Oily side chains are best buried away from water, while charged and polar groups need either water or a partner. The site considered here, on a GlcG/HbpS family heme-binding protein from Pseudomonadota, mixes both kinds across its helices and loops, so a binder must reconcile their demands.

Target sequence: MTGNQSLLTERSIDAQTATRLIEVAEDGAREIGARVSIAVVDHGGHLVAFRRMDGAYPGSIEASIGKARSCAGFRTPLAQFGKMAEHQSWLGNLPGLIPLGGAVPLWTGEPNESDFVGAVSVSGHTEDTEQQLAERAAQAFRV

Starting minibinder, 78 residues: SSEEELERLLGEVEDYPDAAEIVEQMAEEYLEELARLASSGGGVSPEKVEKVRENFKPPVINFARAALKAFEEEERAQ

A model of the two together, with the target as the first chain:
Amino acid sequence: MTGNQSLLTERSIDAQTATRLIEVAEDGAREIGARVSIAVVDHGGHLVAFRRMDGAYPGSIEASIGKARSCAGFRTPLAQFGKMAEHQSWLGNLPGLIPLGGAVPLWTGEPNESDFVGAVSVSGHTEDTEQQLAERAAQAFRV
Amino acid sequence: SSEEELERLLGEVEDYPDAAEIVEQMAEEYLEELARLASSGGGVSPEKVEKVRENFKPPVINFARAALKAFEEEERAQ
Repeated sequence: MTGNQSLLTERSIDAQTATRLIEVAEDGAREIGARVSIAVVDHGGHLVAFRRMDGAYPGSIEASIGKARSCAGFRTPLAQFGKMAEHQSWLGNLPGLIPLGGAVPLWTGEPNESDFVGAVSVSGHTEDTEQQLAERAAQAFRV
Repeated sequence: SSEEELERLLGEVEDYPDAAEIVEQMAEEYLEELARLASSGGGVSPEKVEKVRENFKPPVINFARAALKAFEEEERAQ
């Protein structure tokens, strides 16, 4: 061991697991008649998996990918920033932040006490519904 | 180091009260998490405390950088 390491090792969600989370969110959307786009990004905010349900607006594609990336950049459920933006409108101009609910971080165990490994997002419905679907998917994530 | 970067950003954020307020809310969440760890029976795991601290730093740094960039760009647009 040299003792002079200049490299980091980070864990990220894999594609198979990301696809499973997408299926959980999609099932939730179907239960309520919603048609959404669902994105999962890795630790660095890069896209791992994506699904657009038939009938989801094309605008939901970039919205879901952007929200997932934004969530990964702040490791915080986007609904928290969405609530802040109701009184702090300048948050809408913050580079890298999309202050709208619908994305949650993915943790290998208890939030904040474990490793951050990615984020999952949902777009194409009301903000509260999108957040609830993203939370449902994240709750199904197990290491 | 990320500690040095965080200290610098926190100092600069003080010039922008709206951003400083949000940083304070993030810090309160961090202090609440540490308090929960301290109140658990059987002692506090140093490894859990360090994990919580390391998980807290990136979102605060990212927020502070983005906020400073946004306010500096607004000032230049004047």

All structures and outcomes described here are model predictions, untested by experiment. Each variant is made from the current lead, the best design up to that point, and compared with it. Every change is in the binder.

## Position 18

What does D to N at position 18, in the binder's second helix, do to the starting design?

The calculation disfavors it. Asparagine keeps aspartate's size and drops its charge, but neither design has a reliable placement on the target, so contacts cannot explain the result.

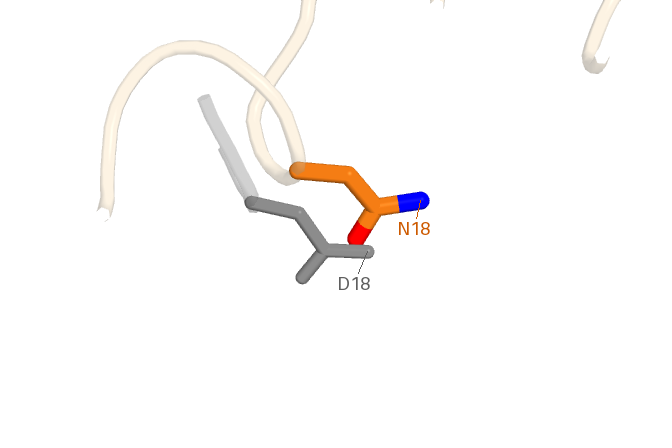
D to N at position 18, with the old binder laid onto the new pose and no target residue near enough to draw; close-ups show old side chains in gray, new ones in orange and target residues in blue. Each close-up shows one of several predicted models, with close polar atoms joined by dashes; the discussion ignores those that don't recur across predictions.

## Positions 21 and 22

How do E to S at position 21 and I to M at position 22 fare together?

The pair is disfavored. The second helix loses a charge and trades a branched side chain for a flexible one, while the binder's placement remains uncertain.

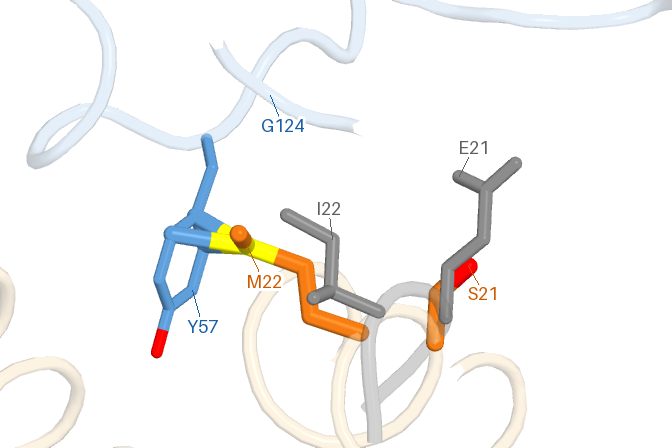
E to S at position 21 and I to M at position 22, with target Y57 and G124 and the old binder laid onto the new pose.

## Positions 22 and 66

What follows from I to V at position 22 with A to G at position 66?

The calculation is about indifferent. Each change trims a carbon, in the second and third helices respectively, and no dependable pose emerges. The starting design stays.

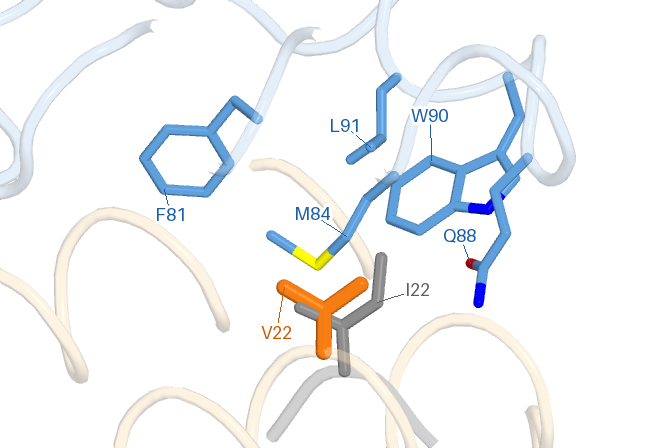
I to V at position 22, with target F81, M84, Q88, W90 and L91.

## Positions 22 and 51

What if I to V at position 22 comes with K to F at position 51?

This variant is disfavored. An aromatic ring replaces a positive charge on the third helix, but without a trustworthy pose the cause stays open.

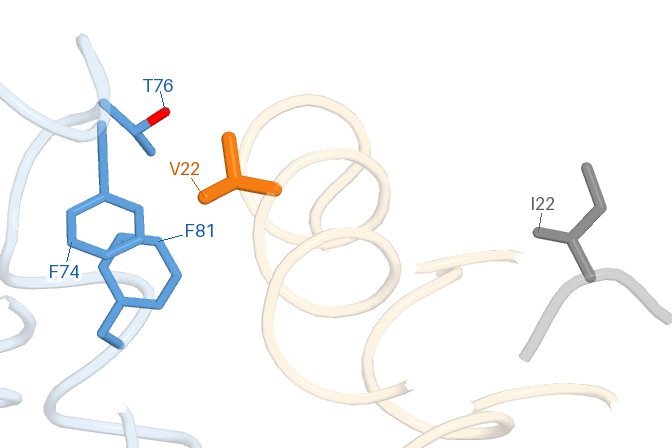
I to V at position 22, with target F74, T76 and F81 and the old binder laid onto the new pose.

## Position 33

Does E to T at position 33, in the second helix, make a difference?

It is favored by the calculation and becomes the current lead. The binder now has a credible pose, with T33 against target E113. Removing a negative charge beside that acidic loop residue may relieve repulsion, though the old glutamate's location is unknown.

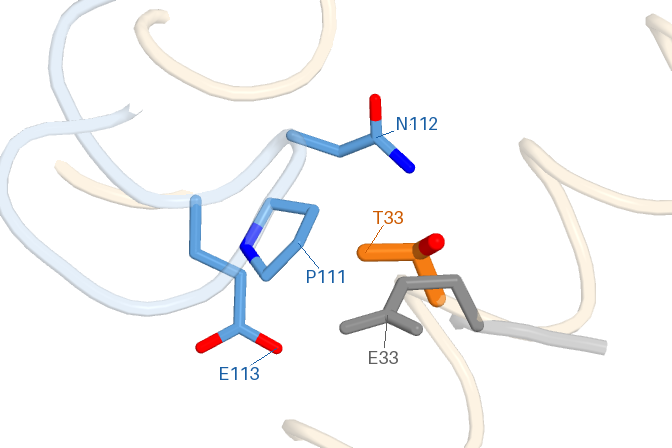
E to T at position 33, with target P111, N112 and E113.

## Positions 63 and 66

How does the design respond to F to I at position 63 and A to S at position 66?

The calculation strongly disfavors them. In the current lead's third helix, F63 nestles among target F74, F81, W90, L91 and L94, while A66 meets target L94 and P95. The variant has no reliable pose. Branched isoleucine may fit poorly, or serine's hydroxyl may be unwelcome on an oily surface.

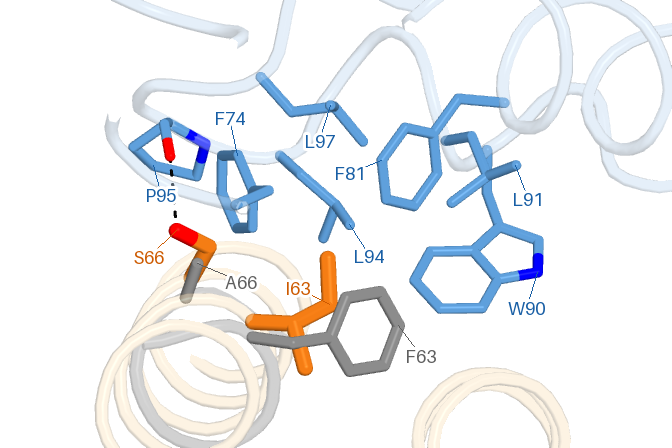
F to I at position 63 and A to S at position 66, with target F74, F81, W90, L91, L94, P95 and L97.

## Positions 63 and 67

What comes of F to L at position 63 with A to G at position 67?

This pair is strongly disfavored. Binder F63 sits in the hydrophobic patch and A67 touches target W90; with both replaced, the placement becomes uncertain. Leucine stays oily but alters the shape, and glycine tends to loosen helices. Either could be responsible.

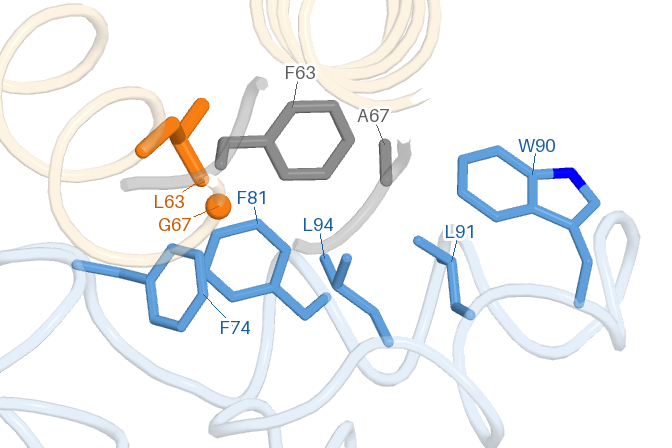
F to L at position 63 and A to G at position 67, with target F74, F81, W90, L91 and L94.

## Alanine at 58

What is the effect of P to A at position 58, in the third helix?

It is disfavored by the calculation. Binder P58 rests against target R75, which alanine only grazes. The proline ring probably gives the long arginine side chain more surface to lean on than a methyl group can.

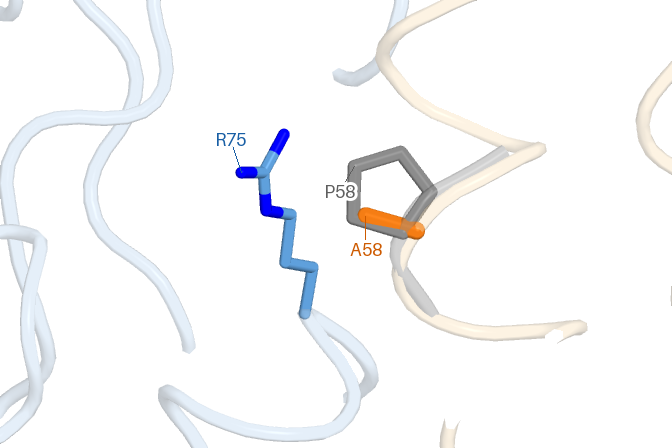
P to A at position 58, with target R75.

## Positions 29 and 63

How do E to M at position 29 and F to M at position 63 compare with the current lead?

The calculation strongly favors them, and both are carried forward with T33. Binder E29 has no persistent partner, whereas M29 lies against target T76. M63 keeps target F74 and F81 but gives up W90, L91 and L94. Elsewhere, binder Q25 gains contact with target M84, and binder N55 gains a backbone hydrogen bond to target R75, while binder A19 and A67 leave target W90.

Flexible methionines may let the helices settle more comfortably. Neither change appears alone, so the credit cannot be assigned.

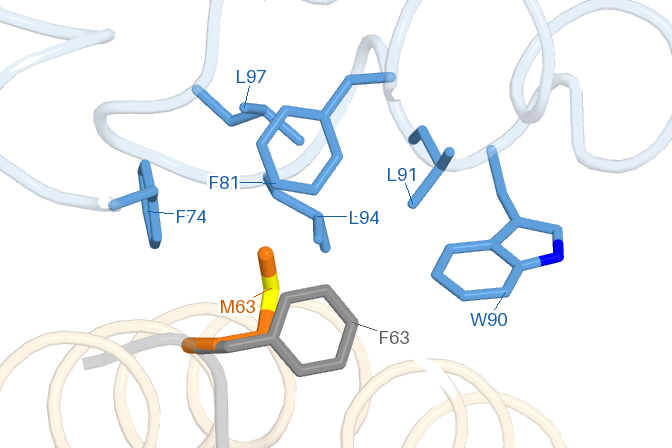
F to M at position 63, with target F74, F81, W90, L91, L94 and L97.

## Positions 58 and 70

What happens with P to H at position 58 and A to Y at position 70?

The variant is disfavored. Histidine still meets target R75, and tyrosine extends alanine's contact with target L94 to W90 and N93. Binder D18 and I22 also reach target Q88, and binder A67 regains W90. However, binder N55 loses its backbone hydrogen bond to R75, and binder K69 leaves target P95. The added packing apparently fails to cover these losses.

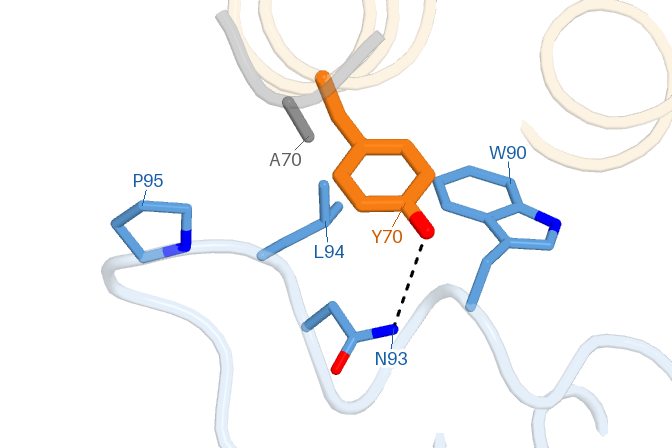
A to Y at position 70, with target W90, N93, L94 and P95.

## Histidine at 58

What does P to H at position 58 do alone?

It is strongly disfavored. Contact with target R75 persists, but the backbone hydrogen bond from binder N55 to R75 disappears, and binder K51 parts from target S114. Proline may set a local geometry that histidine cannot. The previous variant's milder setback suggests that Y70 partly compensates there.

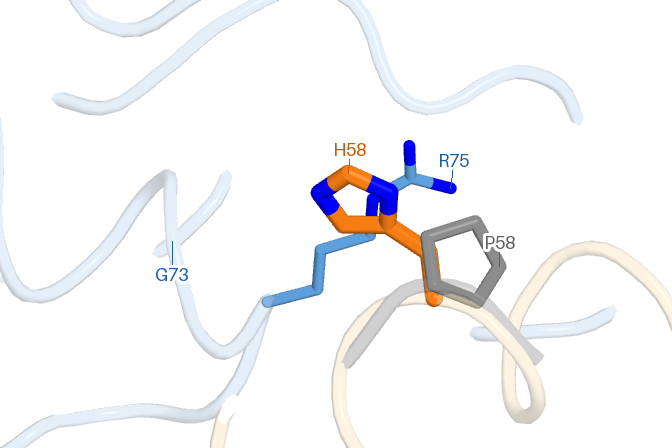
P to H at position 58, with target G73 and R75.

## Positions 25 and 58

How does Q to E at position 25 combine with P to H at position 58?

The calculation strongly disfavors the combination. Binder Q25 lies against target M84 and hydrogen bonds to Q88, while binder P58 meets target R75; the variant cannot be placed reliably. Glutamate adds charge and loses a hydrogen bond donor, but since H58 alone is very costly, its share is unclear.

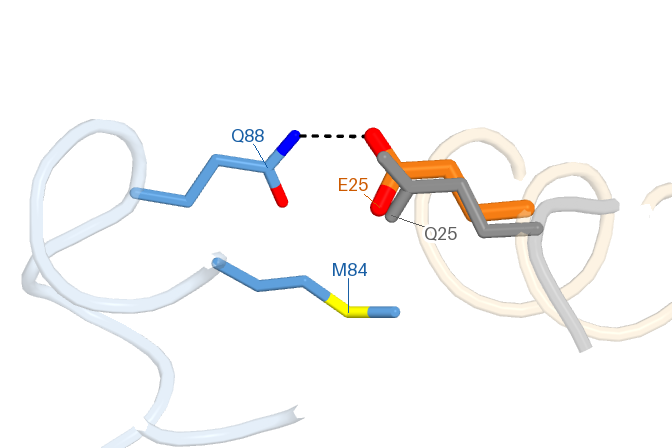
Q to E at position 25, with target M84 and Q88.

## Positions 18 and 62

Where do D to N at position 18 and N to T at position 62 leave the design?

They leave it strongly disfavored, without a dependable pose. In the current lead, D18 touches target W90, while N62, in the third helix, contacts target F74 and hydrogen bonds to the backbone of G73. Threonine may be too short for that bond, although N18, disfavored in the starting design, could also contribute.

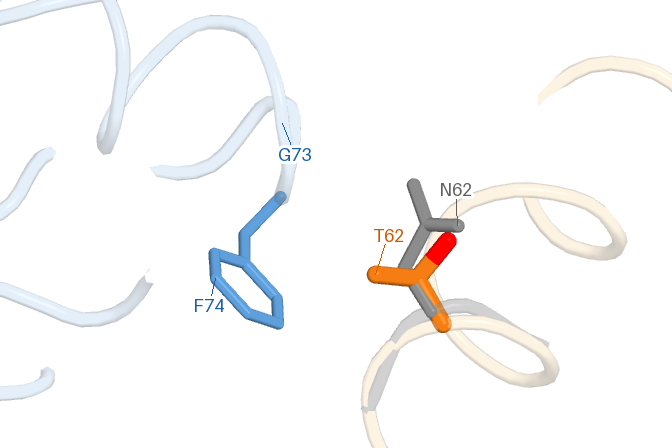
N to T at position 62, with target G73 and F74.

## Position 62

What is the result of N to A at position 62?

This change is strongly disfavored by the calculation. Alanine keeps the contact with target F74, but the hydrogen bond to target G73 is gone, as is binder N55's backbone bond to target R75. The asparagine amide seems to anchor this stretch of helix in a way that packing alone cannot.

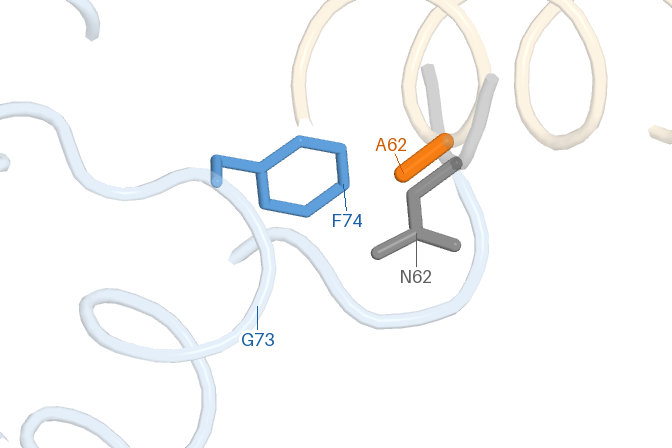
N to A at position 62, with target G73 and F74.

## Glutamate at 58

How does P to E at position 58 fare?

The calculation strongly disfavors it. Despite their opposite charges, glutamate only brushes target R75, where proline sits snugly, and binder N55's backbone bond to R75 is lost. As with alanine and histidine, the likely cost is the loss of proline's compact, rigid shape.

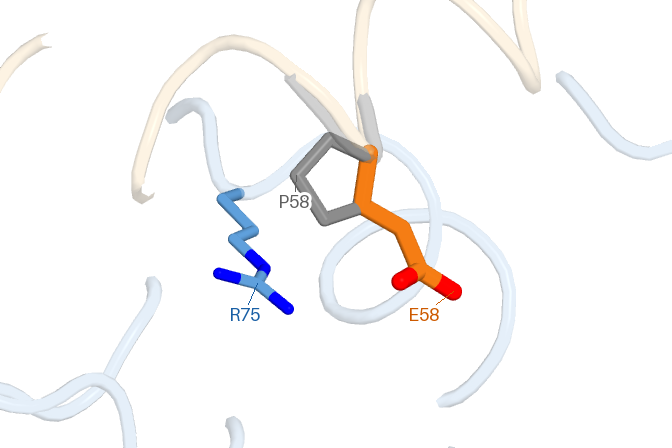
P to E at position 58, with target R75.

## Glutamate at 18

Does D to E at position 18 alter the outcome?

It is favored, and E18 joins the current lead. Both side chains lie against target W90, so the contacts do not explain the gain. Glutamate retains the charge that asparagine removes, and its extra methylene may suit the helix or the tryptophan ring better.

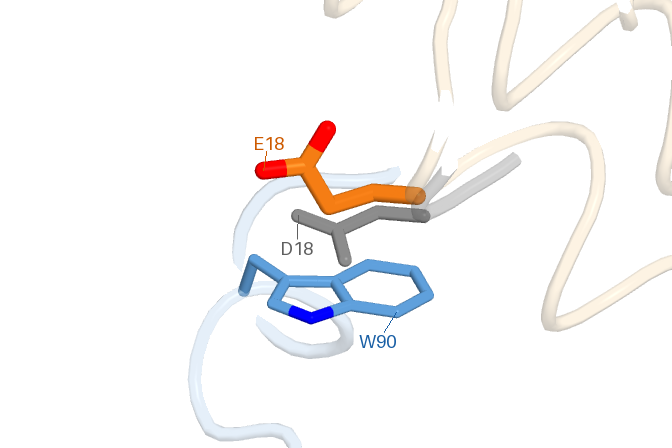
D to E at position 18, with target W90.

## Position 71

What follows from F to D at position 71, late in the third helix?

The variant is strongly disfavored. Binder F71 rests on target W90, whereas aspartate finds no lasting partner, and binder Q25 loses its hydrogen bond to target Q88. A short, water-seeking carboxylate is presumably a poor substitute for a ring beside tryptophan.

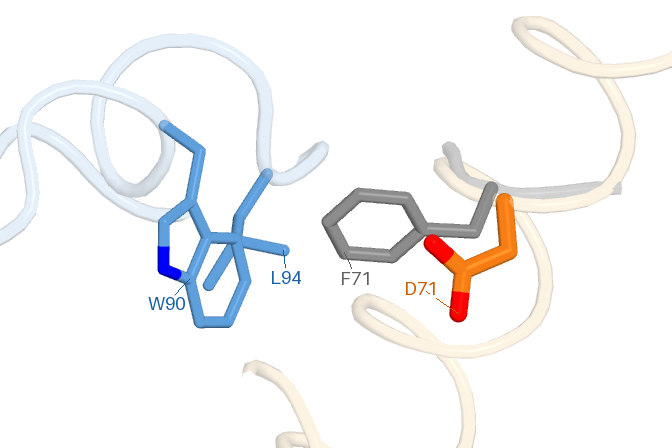
F to D at position 71, with target W90 and L94.

## Positions 25 and 59

What do Q to N at position 25 and P to W at position 59 bring?

The calculation strongly disfavors them. In the current lead, Q25 reaches target M84 and Q88, and P59, in the third helix, fits against target F74 and R75. The variant's pose is uncertain. Asparagine may fall short, tryptophan may crowd the interface, or both.

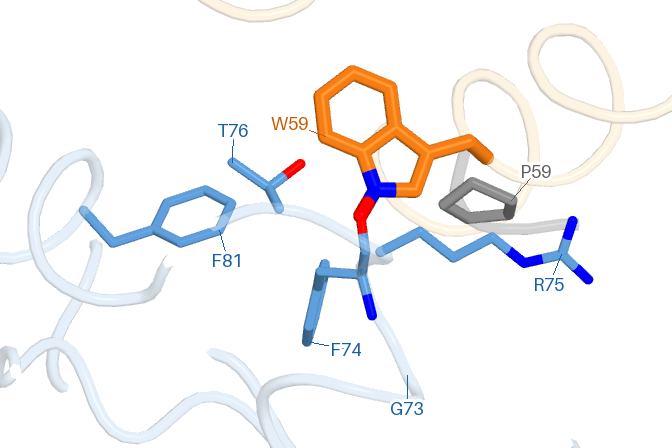
P to W at position 59, with target G73, F74, R75, T76 and F81.

## The resulting design

The best design overall carries D to E at position 18, E to M at position 29, E to T at position 33 and F to M at position 63. It is strongly favored over the start, and its interface is predicted with confidence.

Final sequence: SSEEELERLLGEVEDYPEAAEIVEQMAEMYLETLARLASSGGGVSPEKVEKVRENFKPPVINMARAALKAFEEEERAQ

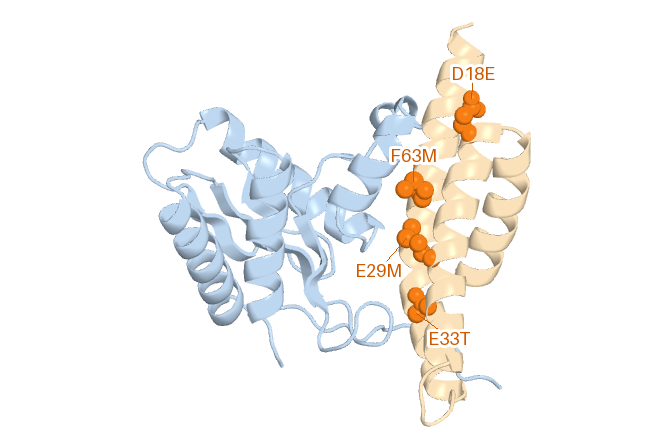
The whole final complex, with the target in pale blue, the binder in pale orange and side chains that differ from the start as orange spheres.

The predictions favor a binder whose second and third helices cover the target's hydrophobic patch with nonpolar side chains. Binder M63 meets target F74 and F81, binder I22 meets W90 and L91, and the ring of binder F71 meets W90. Binder A66, A67, K69 and A70 line target L94 and P95. Methionine at 63 is supported only together with methionine at 29, beside target T76.

Around this patch, the predictions favor well-placed polar groups. The amide of binder N62 bonds to the backbone of target G73, and binder N55 bonds to target R75, N112 and S114. Binder E21 and Q25 bond to target Q88, and binder K51 forms a salt bridge with target D115. Compact prolines at 58 and 59 sit against target R75. Glutamate is preferred to aspartate at 18, and neutral threonine to glutamate at 33, although T33 is not among the final contacts.

The calculation argues against replacing binder P58, even with a charge complementary to its neighbor on the target, removing the amide at 62, or exchanging the ring at 71 for a small acid. It also disfavors branched residues at 63, substitutes for Q25 and a bulky ring at 59, though these cautions rest only on paired changes.